Editing a helical minibinder against a bacterial response regulator domain

The target was a bacterial protein containing a response regulatory domain, and the sequence used may cover only that domain. The binding site combined a largely hydrophobic patch, formed by helices and an adjoining loop, with a border rich in acidic side chains.

Target sequence: MTKLPKLLIIDDDAHLRESLAEVLELDGFECHQAGAAKEGIFAAQKIEPEVVIMDIQLPDSSGFQICQELRKRSKTMILIMMTGRFLSSEEKKQGFELGADEYITKPFDLAELSARIKQLLSRNASHG

Starting binder, 86 residues: SEEERRRIRERLERFVERLRELERRNPSLEEFRELLREMGEEFHEGIRILDEENREFIKYIRRERFRAWRKIPDLQERREIFNYLT

This is the structural model for those sequences.
């Protein structure tokens, strides 16, 4: 059987981060966690996850900066940005130009998030 | 307004008090599920009004809700309720 896809969650809200990891593990992901930008970049280097979900607002950096850094290191890594506010069309365009694949806004639907991640992983496998 | 934000914070604090009181009584699963659902509806309606200065308060409310959520033994029930907590 294939290994579970590795997913890294970068969010300074520990309770949301820990609970999201738990429920995503039920959906078939191997979840890893980081509470800050520097920790997240280091973890991504060591783990080489297929998916990273990162909060735009982090205590030591912005999620846009992390997104740019991770995209420099991997063209295939799925980069999902998470935000507590609605983004303008211009802000979304900026994130996609930096390499983001998806945005989610809190509050979000877990089933929709999980299905979208699986869809993105499937597309990478069939055409990549 | 600040007055609206204060009222929302007070209502959410009252939910936390109800949640803690319920936990002390060793509640049924249905009692937890219903309170978490009710609290979630109020939280999701209120976060549009709470601003960035309330980030730590929002994290505190999430902490209390997820703490109670973890006491639900049925994994599928926890997954279904998760959306109320984000």
């Amino acid at each position: 059987m294939t290994k579970l896809p590795k997913l890294l969650i970068i969010d300074d809200d520990a309770h949301l981060r820990e609970s999201l990891a738990e429920v995503l593990e039920l959906d078939g992901f191997e979840c890893h966690q980081a509470g800050a930008a520097k920790e997240g970049i280091f973890a991504a280097q060591k783990i080489e996850p297929e998916v990273v979900i990162m909060d735009i607002q982090l205590p030591d950096s912005s999620g846009f900066q992390i997104c740019q850094e991770l995209r420099k290191r991997s063209k295939t890594m799925i980069l999902i940005m998470m935000t507590g506010r609605f983004l303008s069309s211009e802000e979304k365009k900026q994130g996609f130009e930096l390499g983001a694949d998806e945005y989610i806004t809190k509050p979000f639907d877990l089933a929709e998030l999980s299905a979208r991640i699986k869809q993105l992983l499937s597309r990478n496998a069939s055409h990549g | 307004s600040e007055e609206e934000r204060r009222r929302i914070r007070e209502r959410l604090e009252r939910f936390v008090e109800r949640l803690r009181e319920l936990e002390r009584r060793n509640p049924s699963l249905e009692e937890f599920r219903e309170l978490l659902r009710e609290m979630g509806e109020e939280f999701h309606e209120g976060i549009r009004i709470l601003d960035e200065e309330n980030r730590e308060f929002i994290k505190y409310i999430r902490r209390e809700r997820f703490r109670a959520w973890r006491k639900i033994p049925d994994l599928q029930e926890r997954r279904e309720i998760f959306n109320y907590l984000t």

Every structure and outcome described here was computed, and none was measured.

In the starting model, helices 3 and 4 of the binder supplied most of the interface. Binder Trp69 and Phe82 covered the patch around target Val23, while binder arginines and a lysine paired with target Asp12, Asp13, Glu22 and Asp27. Each step edited the parent, meaning the best design up to that point, and was compared with it. Residues below belong to the binder unless assigned to the target.

1. Changing asparagine 83 to proline was strongly disfavored by the calculation. From helix 4, Asn83 had rested against target Asp109 and hydrogen-bonded to it and to the backbone of target Leu110. The variant could not be placed reliably on the target. Proline lacks the side-chain amide and tends to distort helices, and either property could account for the loss.

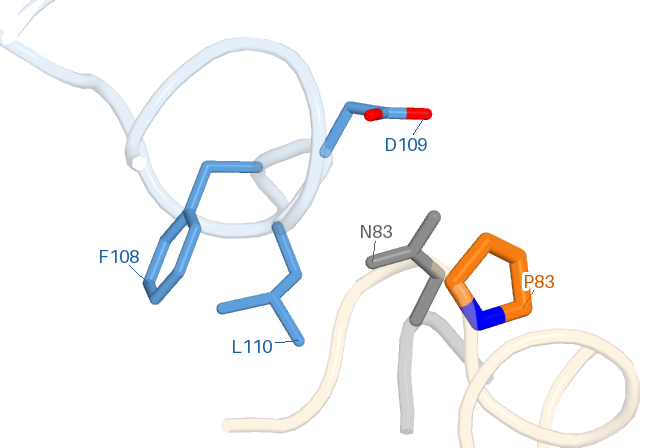
Asparagine 83 to proline, with the variant laid onto the parent's pose, showing the old side chain in gray, the new one in orange, and target Phe108, Asp109 and Leu110 in blue. In every panel, a dashed line is a polar contact in that particular model; the text goes by what most predictions agree on, which may be fewer bonds.

2. The edit of arginine 65 to methionine ranked higher and gave the new parent. Neither side chain at this helix 3 position held a steady contact with the target, although Arg55 gained a hydrogen bond to the backbone of target Gln57. Any benefit was probably indirect, perhaps through the binder's own packing.

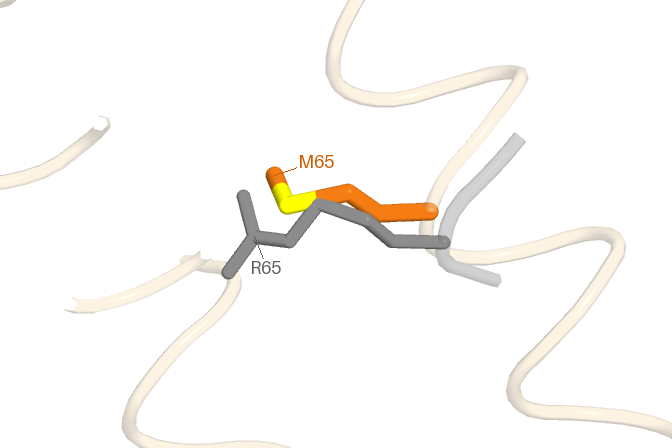
Arginine 65 to methionine, with no target residue near enough to be drawn.

3. Together, arginine 79 to isoleucine and asparagine 83 to tyrosine were predicted to be severely damaging. Arg79 in helix 4 had formed a salt bridge with target Asp27, hydrogen-bonded to the backbone of target Val23 and leaned on target Leu110. With both it and the Asn83 amide replaced, no trustworthy pose emerged. The loss of these polar anchors was a plausible cause, but the blame could not be divided between the edits.

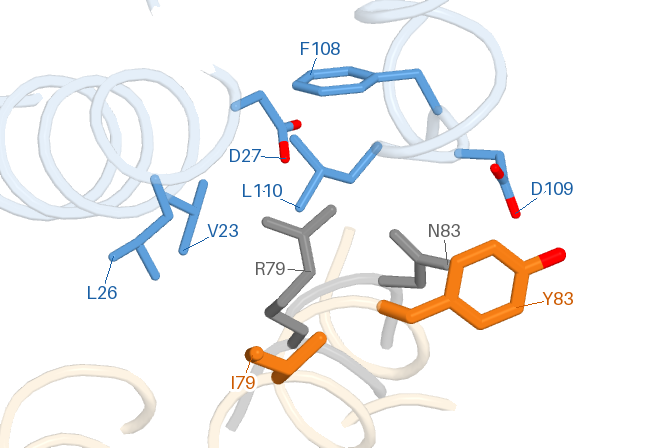
Arginine 79 to isoleucine and asparagine 83 to tyrosine, overlaid on the parent's pose beside target Val23, Leu26, Asp27, Phe108, Asp109 and Leu110.

4. Arginine 33 to leucine with glutamate 41 to arginine left the ranking essentially unchanged, and the parent was kept. Neither helix 2 position engaged the target consistently before or after, which may explain why even a charge reversal was tolerated.

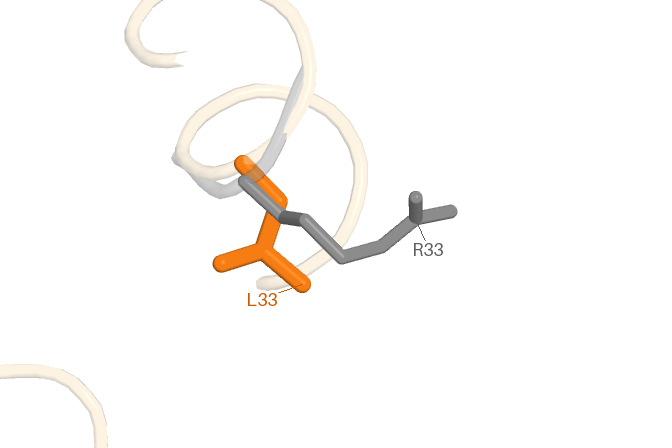
Arginine 33 to leucine, with no target residue within drawing range.

5. Arginine 55 to tyrosine was predicted to be tolerated, with no real gain, and was not carried forward. In the parent, this helix 3 arginine formed salt bridges with target Asp12 and Asp55, and both touched and hydrogen-bonded to target Gln57. Tyrosine offered only a hydrogen bond to target Asp12, while Arg70 gained a salt bridge with target Glu18. The arginine's network thus seemed replaceable, though the new pairing elsewhere may have compensated.

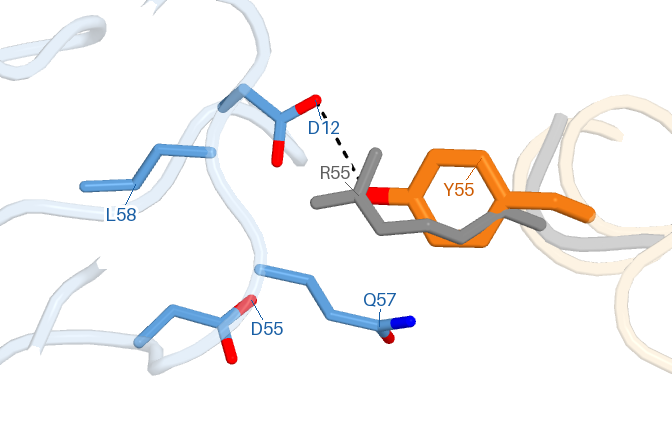
Arginine 55 to tyrosine, shown with target Asp12, Asp55, Gln57 and Leu58.

6. The variant with arginine 63 to histidine ranked about level with the parent, which stayed. Both side chains lay against target His15 from helix 3, and the histidine added a hydrogen bond to it. Elsewhere, Thr86 lost its contact with target Pro107. An added hydrogen bond at an interface often just replaces one to water, which could be why this one brought no net advantage.

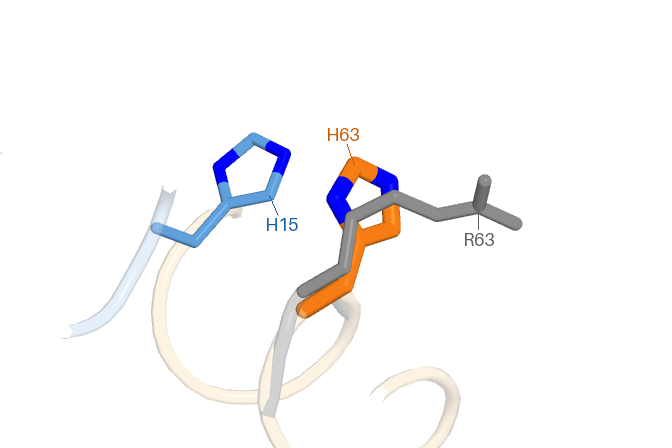
Arginine 63 to histidine, next to target His15.

7. Histidine 44 to glutamine combined with phenylalanine 66 to serine was favored by the calculation, and both edits passed into the parent. In helix 2, Gln44 sat against target Pro107 as the histidine had. In helix 3, Phe66 had covered target His15, Leu16 and Ser19, whereas serine only grazed target His15 and Ser19. Contacts appeared elsewhere: Ile47 met target Lys106, Arg70 formed a salt bridge with target Glu18, and Arg79 settled against target Val23. Removing the ring may have let the helices seat better, although this step alone could not credit either edit.

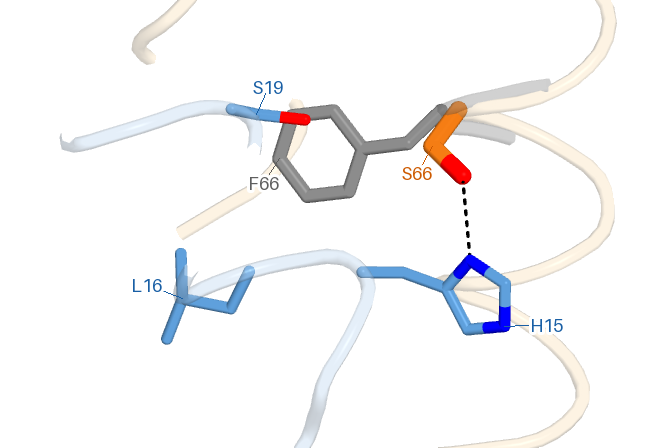
Phenylalanine 66 to serine, facing target His15, Leu16 and Ser19.

8. With threonine 86 to isoleucine, the binder was predicted to bind more weakly. The terminal threonine had touched target Pro107 and Phe108 and hydrogen-bonded to the latter's backbone. Isoleucine kept the packing and reached target Leu16, but the hydrogen bond disappeared and Phe82 lost contact with target Phe108. A small polar residue apparently suited this loop edge better than extra hydrophobic bulk.

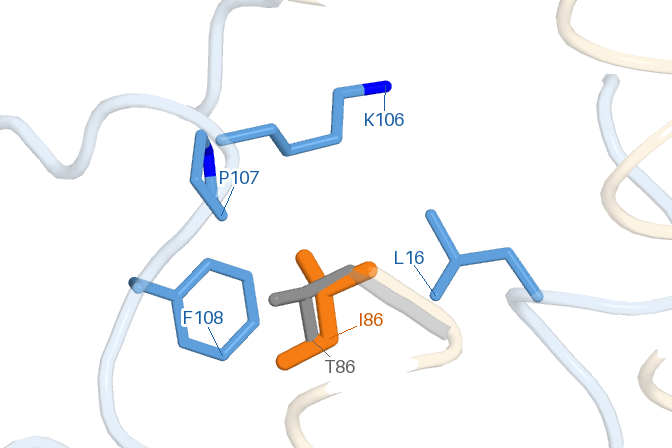
Threonine 86 to isoleucine, among target Leu16, Lys106, Pro107 and Phe108.

9. Arginine 78 to lysine was inferior by the score. The salt bridge from this helix 4 position to target Glu22 survived. However, Ile47 no longer packed against target Lys106, nor Arg55 against target Gln57, and Arg70 lost its hydrogen bond to target Ser19. Charge alone seemed insufficient, and the shorter lysine may have met the carboxylate at some cost to the wider fit.

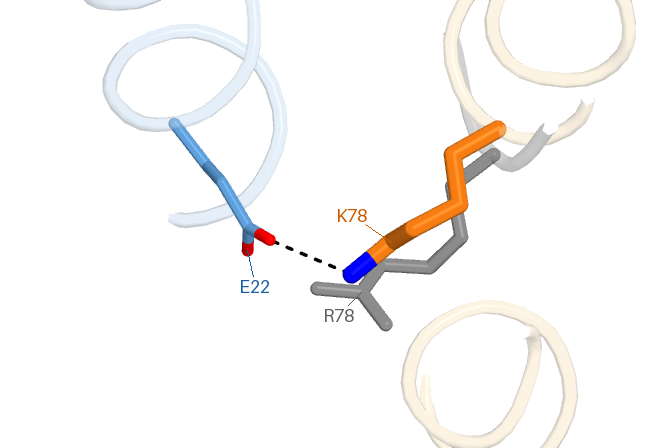
Arginine 78 to lysine, opposite target Glu22.

10. The pair glutamate 52 to glutamine and lysine 59 to arginine ranked lower. Loop residue 52 still touched and hydrogen-bonded to target Gln57, and residue 59 in helix 3 still paired with target Asp12 and lay against target Asp13. Packing was lost between Ile47 and target Lys106 and between Arg55 and target Gln57. The edited residues' own contacts did not explain the decline, and neither edit was tested alone.

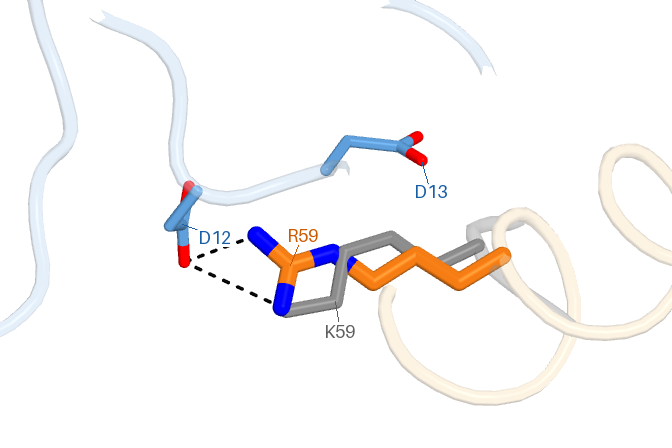
Lysine 59 to arginine, beside target Asp12 and Asp13.

11. Leucine 75 to arginine with arginine 78 to tyrosine ranked far below the parent. In helix 4, Leu75 had made a hydrophobic contact with target Leu26, and Arg78 had paired with target Glu22. The calculation found no dependable arrangement for the variant. One edit put a charge opposite a nonpolar side chain and the other took a carboxylate's partner away, so either or both could have been responsible.

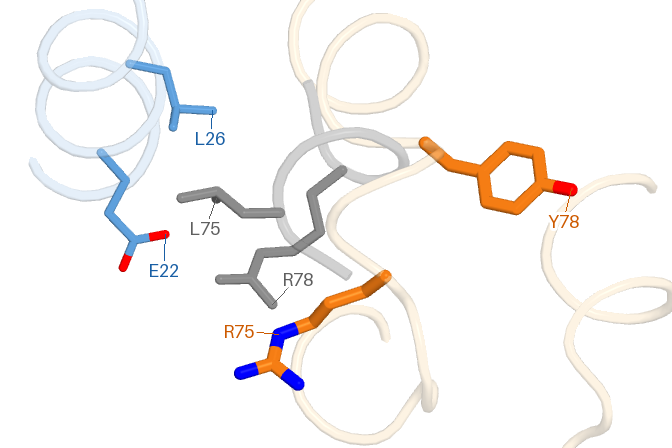
Leucine 75 to arginine and arginine 78 to tyrosine, superposed on the parent's pose near target Glu22 and Leu26.

12. Phenylalanine 32 to leucine was predicted to be advantageous, and this variant became the parent. Position 32 in helix 2 had no persistent target contact with either side chain. At the interface, Phe82 gained contact with target Leu16, while Arg55 stopped packing against target Gln57. A small adjustment within the binder's helical bundle was a possible cause, but the contacts did not establish one.

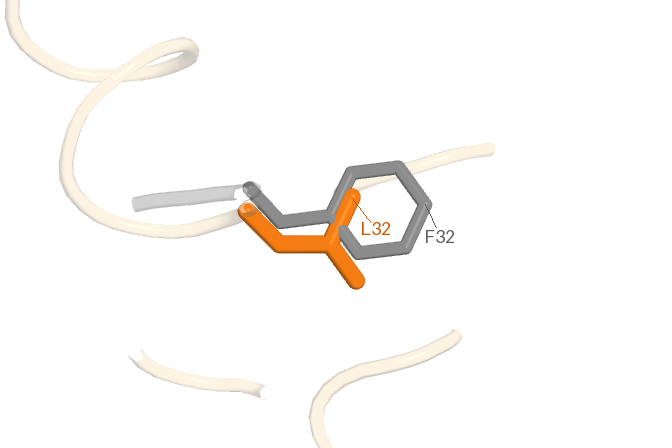
Phenylalanine 32 to leucine, with no target residue close enough to appear.

13. The calculation heavily disfavored serine 66 to phenylalanine. In this parent, Ser66 hydrogen-bonded to target His15, and restoring the ring left the binder without a convincing pose. This isolated one edit from step 7 and showed that serine mattered in the current background. Since the starting design had accommodated phenylalanine, the size of the penalty probably depended on the other edits acquired along the way.

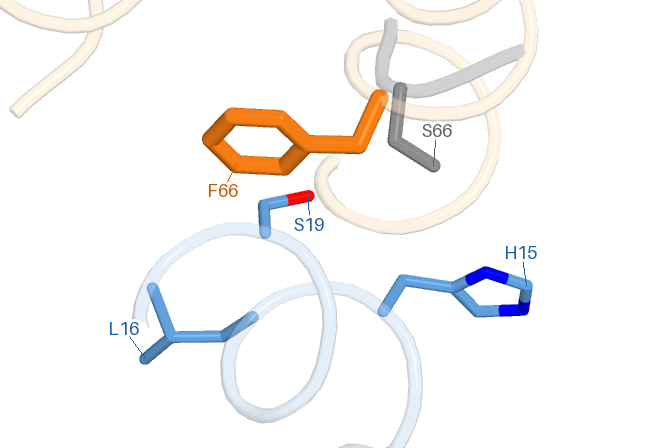
Serine 66 to phenylalanine, laid onto the parent's pose with target His15, Leu16 and Ser19.

14. Changing glutamine 44 to tyrosine produced a design that ranked lower. Both side chains rested on target Pro107, and nothing else changed in the contacts to explain the result. Aromatic rings often stack well on proline, but the calculation preferred glutamine here.

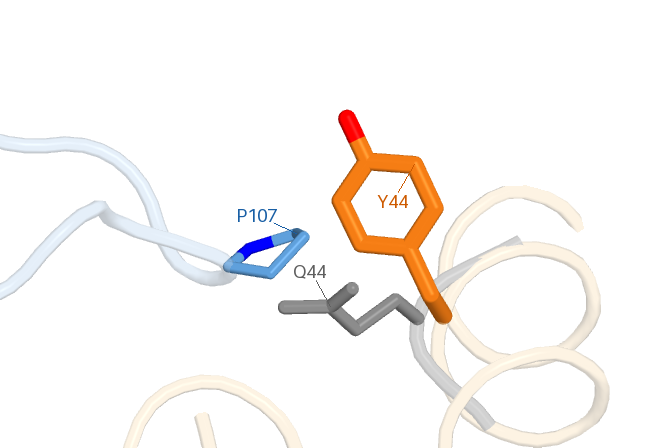
Glutamine 44 to tyrosine, alongside target Pro107.

15. Serine 66 to phenylalanine, this time with arginine 78 to lysine, was far inferior by the score. The ring traded the serine's hydrogen bond for packing against target His15, Leu16 and Ser19, and Lys78 kept the salt bridge to target Glu22. Thr86 gained contact with target Leu16, but Arg79 lost its packing against target Val23 and Leu26, as did Phe82 against target Leu110. Each edit had already been disfavored alone, and the pattern suggested that bulk on helix 3 could disturb the seating of helix 4.

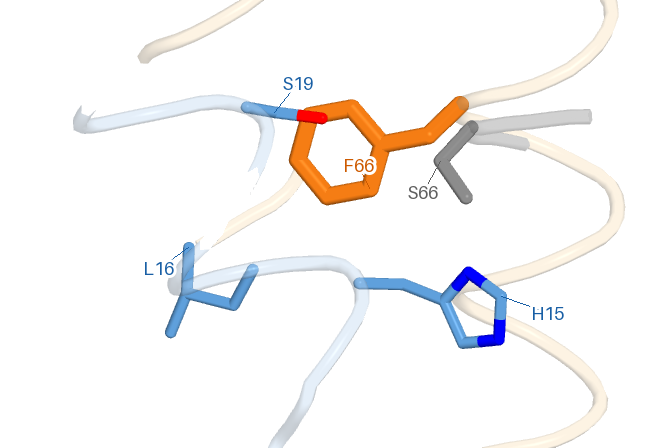
Serine 66 to phenylalanine, shown against target His15, Leu16 and Ser19.

16. A binder carrying asparagine 54 to aspartate and serine 66 to phenylalanine was predicted to bind much more weakly. Loop residue 54 made no lasting target contact in either form. Phe66 again covered target His15, Leu16 and Ser19 in place of the hydrogen bond, and Arg79 again lost its packing against target Val23 and Leu26. Arg55 also lost its bond to the backbone of target Gln57. Given step 13, phenylalanine was the likelier cause, though a contribution from aspartate could not be excluded.

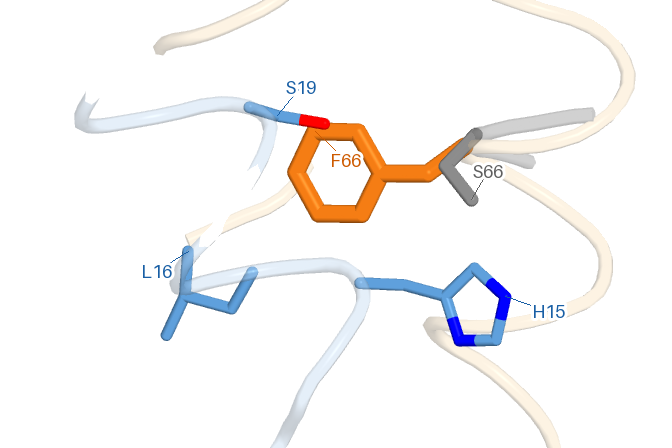
Serine 66 to phenylalanine, with target His15, Leu16 and Ser19 nearby.

17. Asparagine 83 to proline, now made in the later parent, ranked far lower. The hydrogen bonds to target Asp109 and Leu110 vanished, proline found no stable partner, and the binder shifted on the target. Arg55 lost its backbone bond to target Gln57, and Arg79 its packing against target Val23. Arg62 was no longer near the like-charged target Lys106, but any relief was evidently outweighed. As in step 1, the result suggested that Asn83 on an intact helix helped fix the pose.

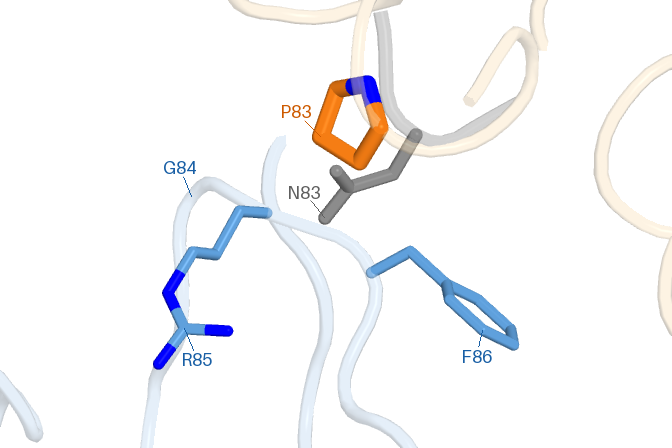
Asparagine 83 to proline, with the parent binder laid onto the new pose and target Gly84, Arg85 and Phe86 drawn.

The best design overall came from step 12. It carried phenylalanine 32 to leucine, histidine 44 to glutamine, arginine 65 to methionine and phenylalanine 66 to serine. It ranked far higher than the start, and its interface was predicted with confidence.

Final binder: SEEERRRIRERLERFVERLRELERRNPSLEELRELLREMGEEFQEGIRILDEENREFIKYIRREMSRAWRKIPDLQERREIFNYLT

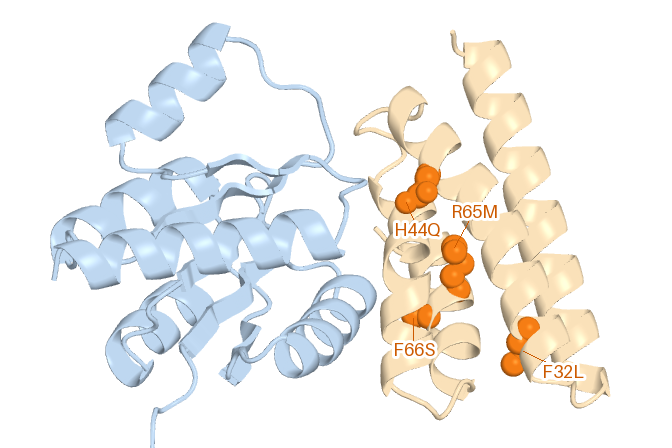
The whole final complex, with the target in pale blue, the binder in pale orange and the side chains that differ from the start as orange spheres.

The predictions favored a binder that covered the target's hydrophobic patch and met its acidic border with positive charge. At the center, aromatic Phe82 lay against target Leu16, Leu20, Val23, Phe108 and Leu110, supported by Trp69 on target Ser19 and Val23 and by Leu75 on target Leu26. Around it, Arg55, Lys59 and Arg62 faced target Asp12 and Asp13, Arg70 and Arg78 faced target Glu22, and Arg79 faced target Asp27. Arginine was preferred to lysine at 78, whereas 55 tolerated tyrosine. Positions 62, 69, 70 and 82 were never edited, so their roles rested on modelled contacts alone.

The calculations also favored compact polar side chains at particular points: Asn83 and Thr86 for hydrogen bonds to the target's Phe108 to Leu110 segment, Ser66 beside target His15, and glutamine over tyrosine at 44. Leu32 and Met65 helped without steadily touching the target. The predictions argued against proline at 83, against the paired replacements at 75 and 78 or at 79 and 83, and against phenylalanine at 66 or isoleucine at 86, where more local packing came with lost contacts elsewhere.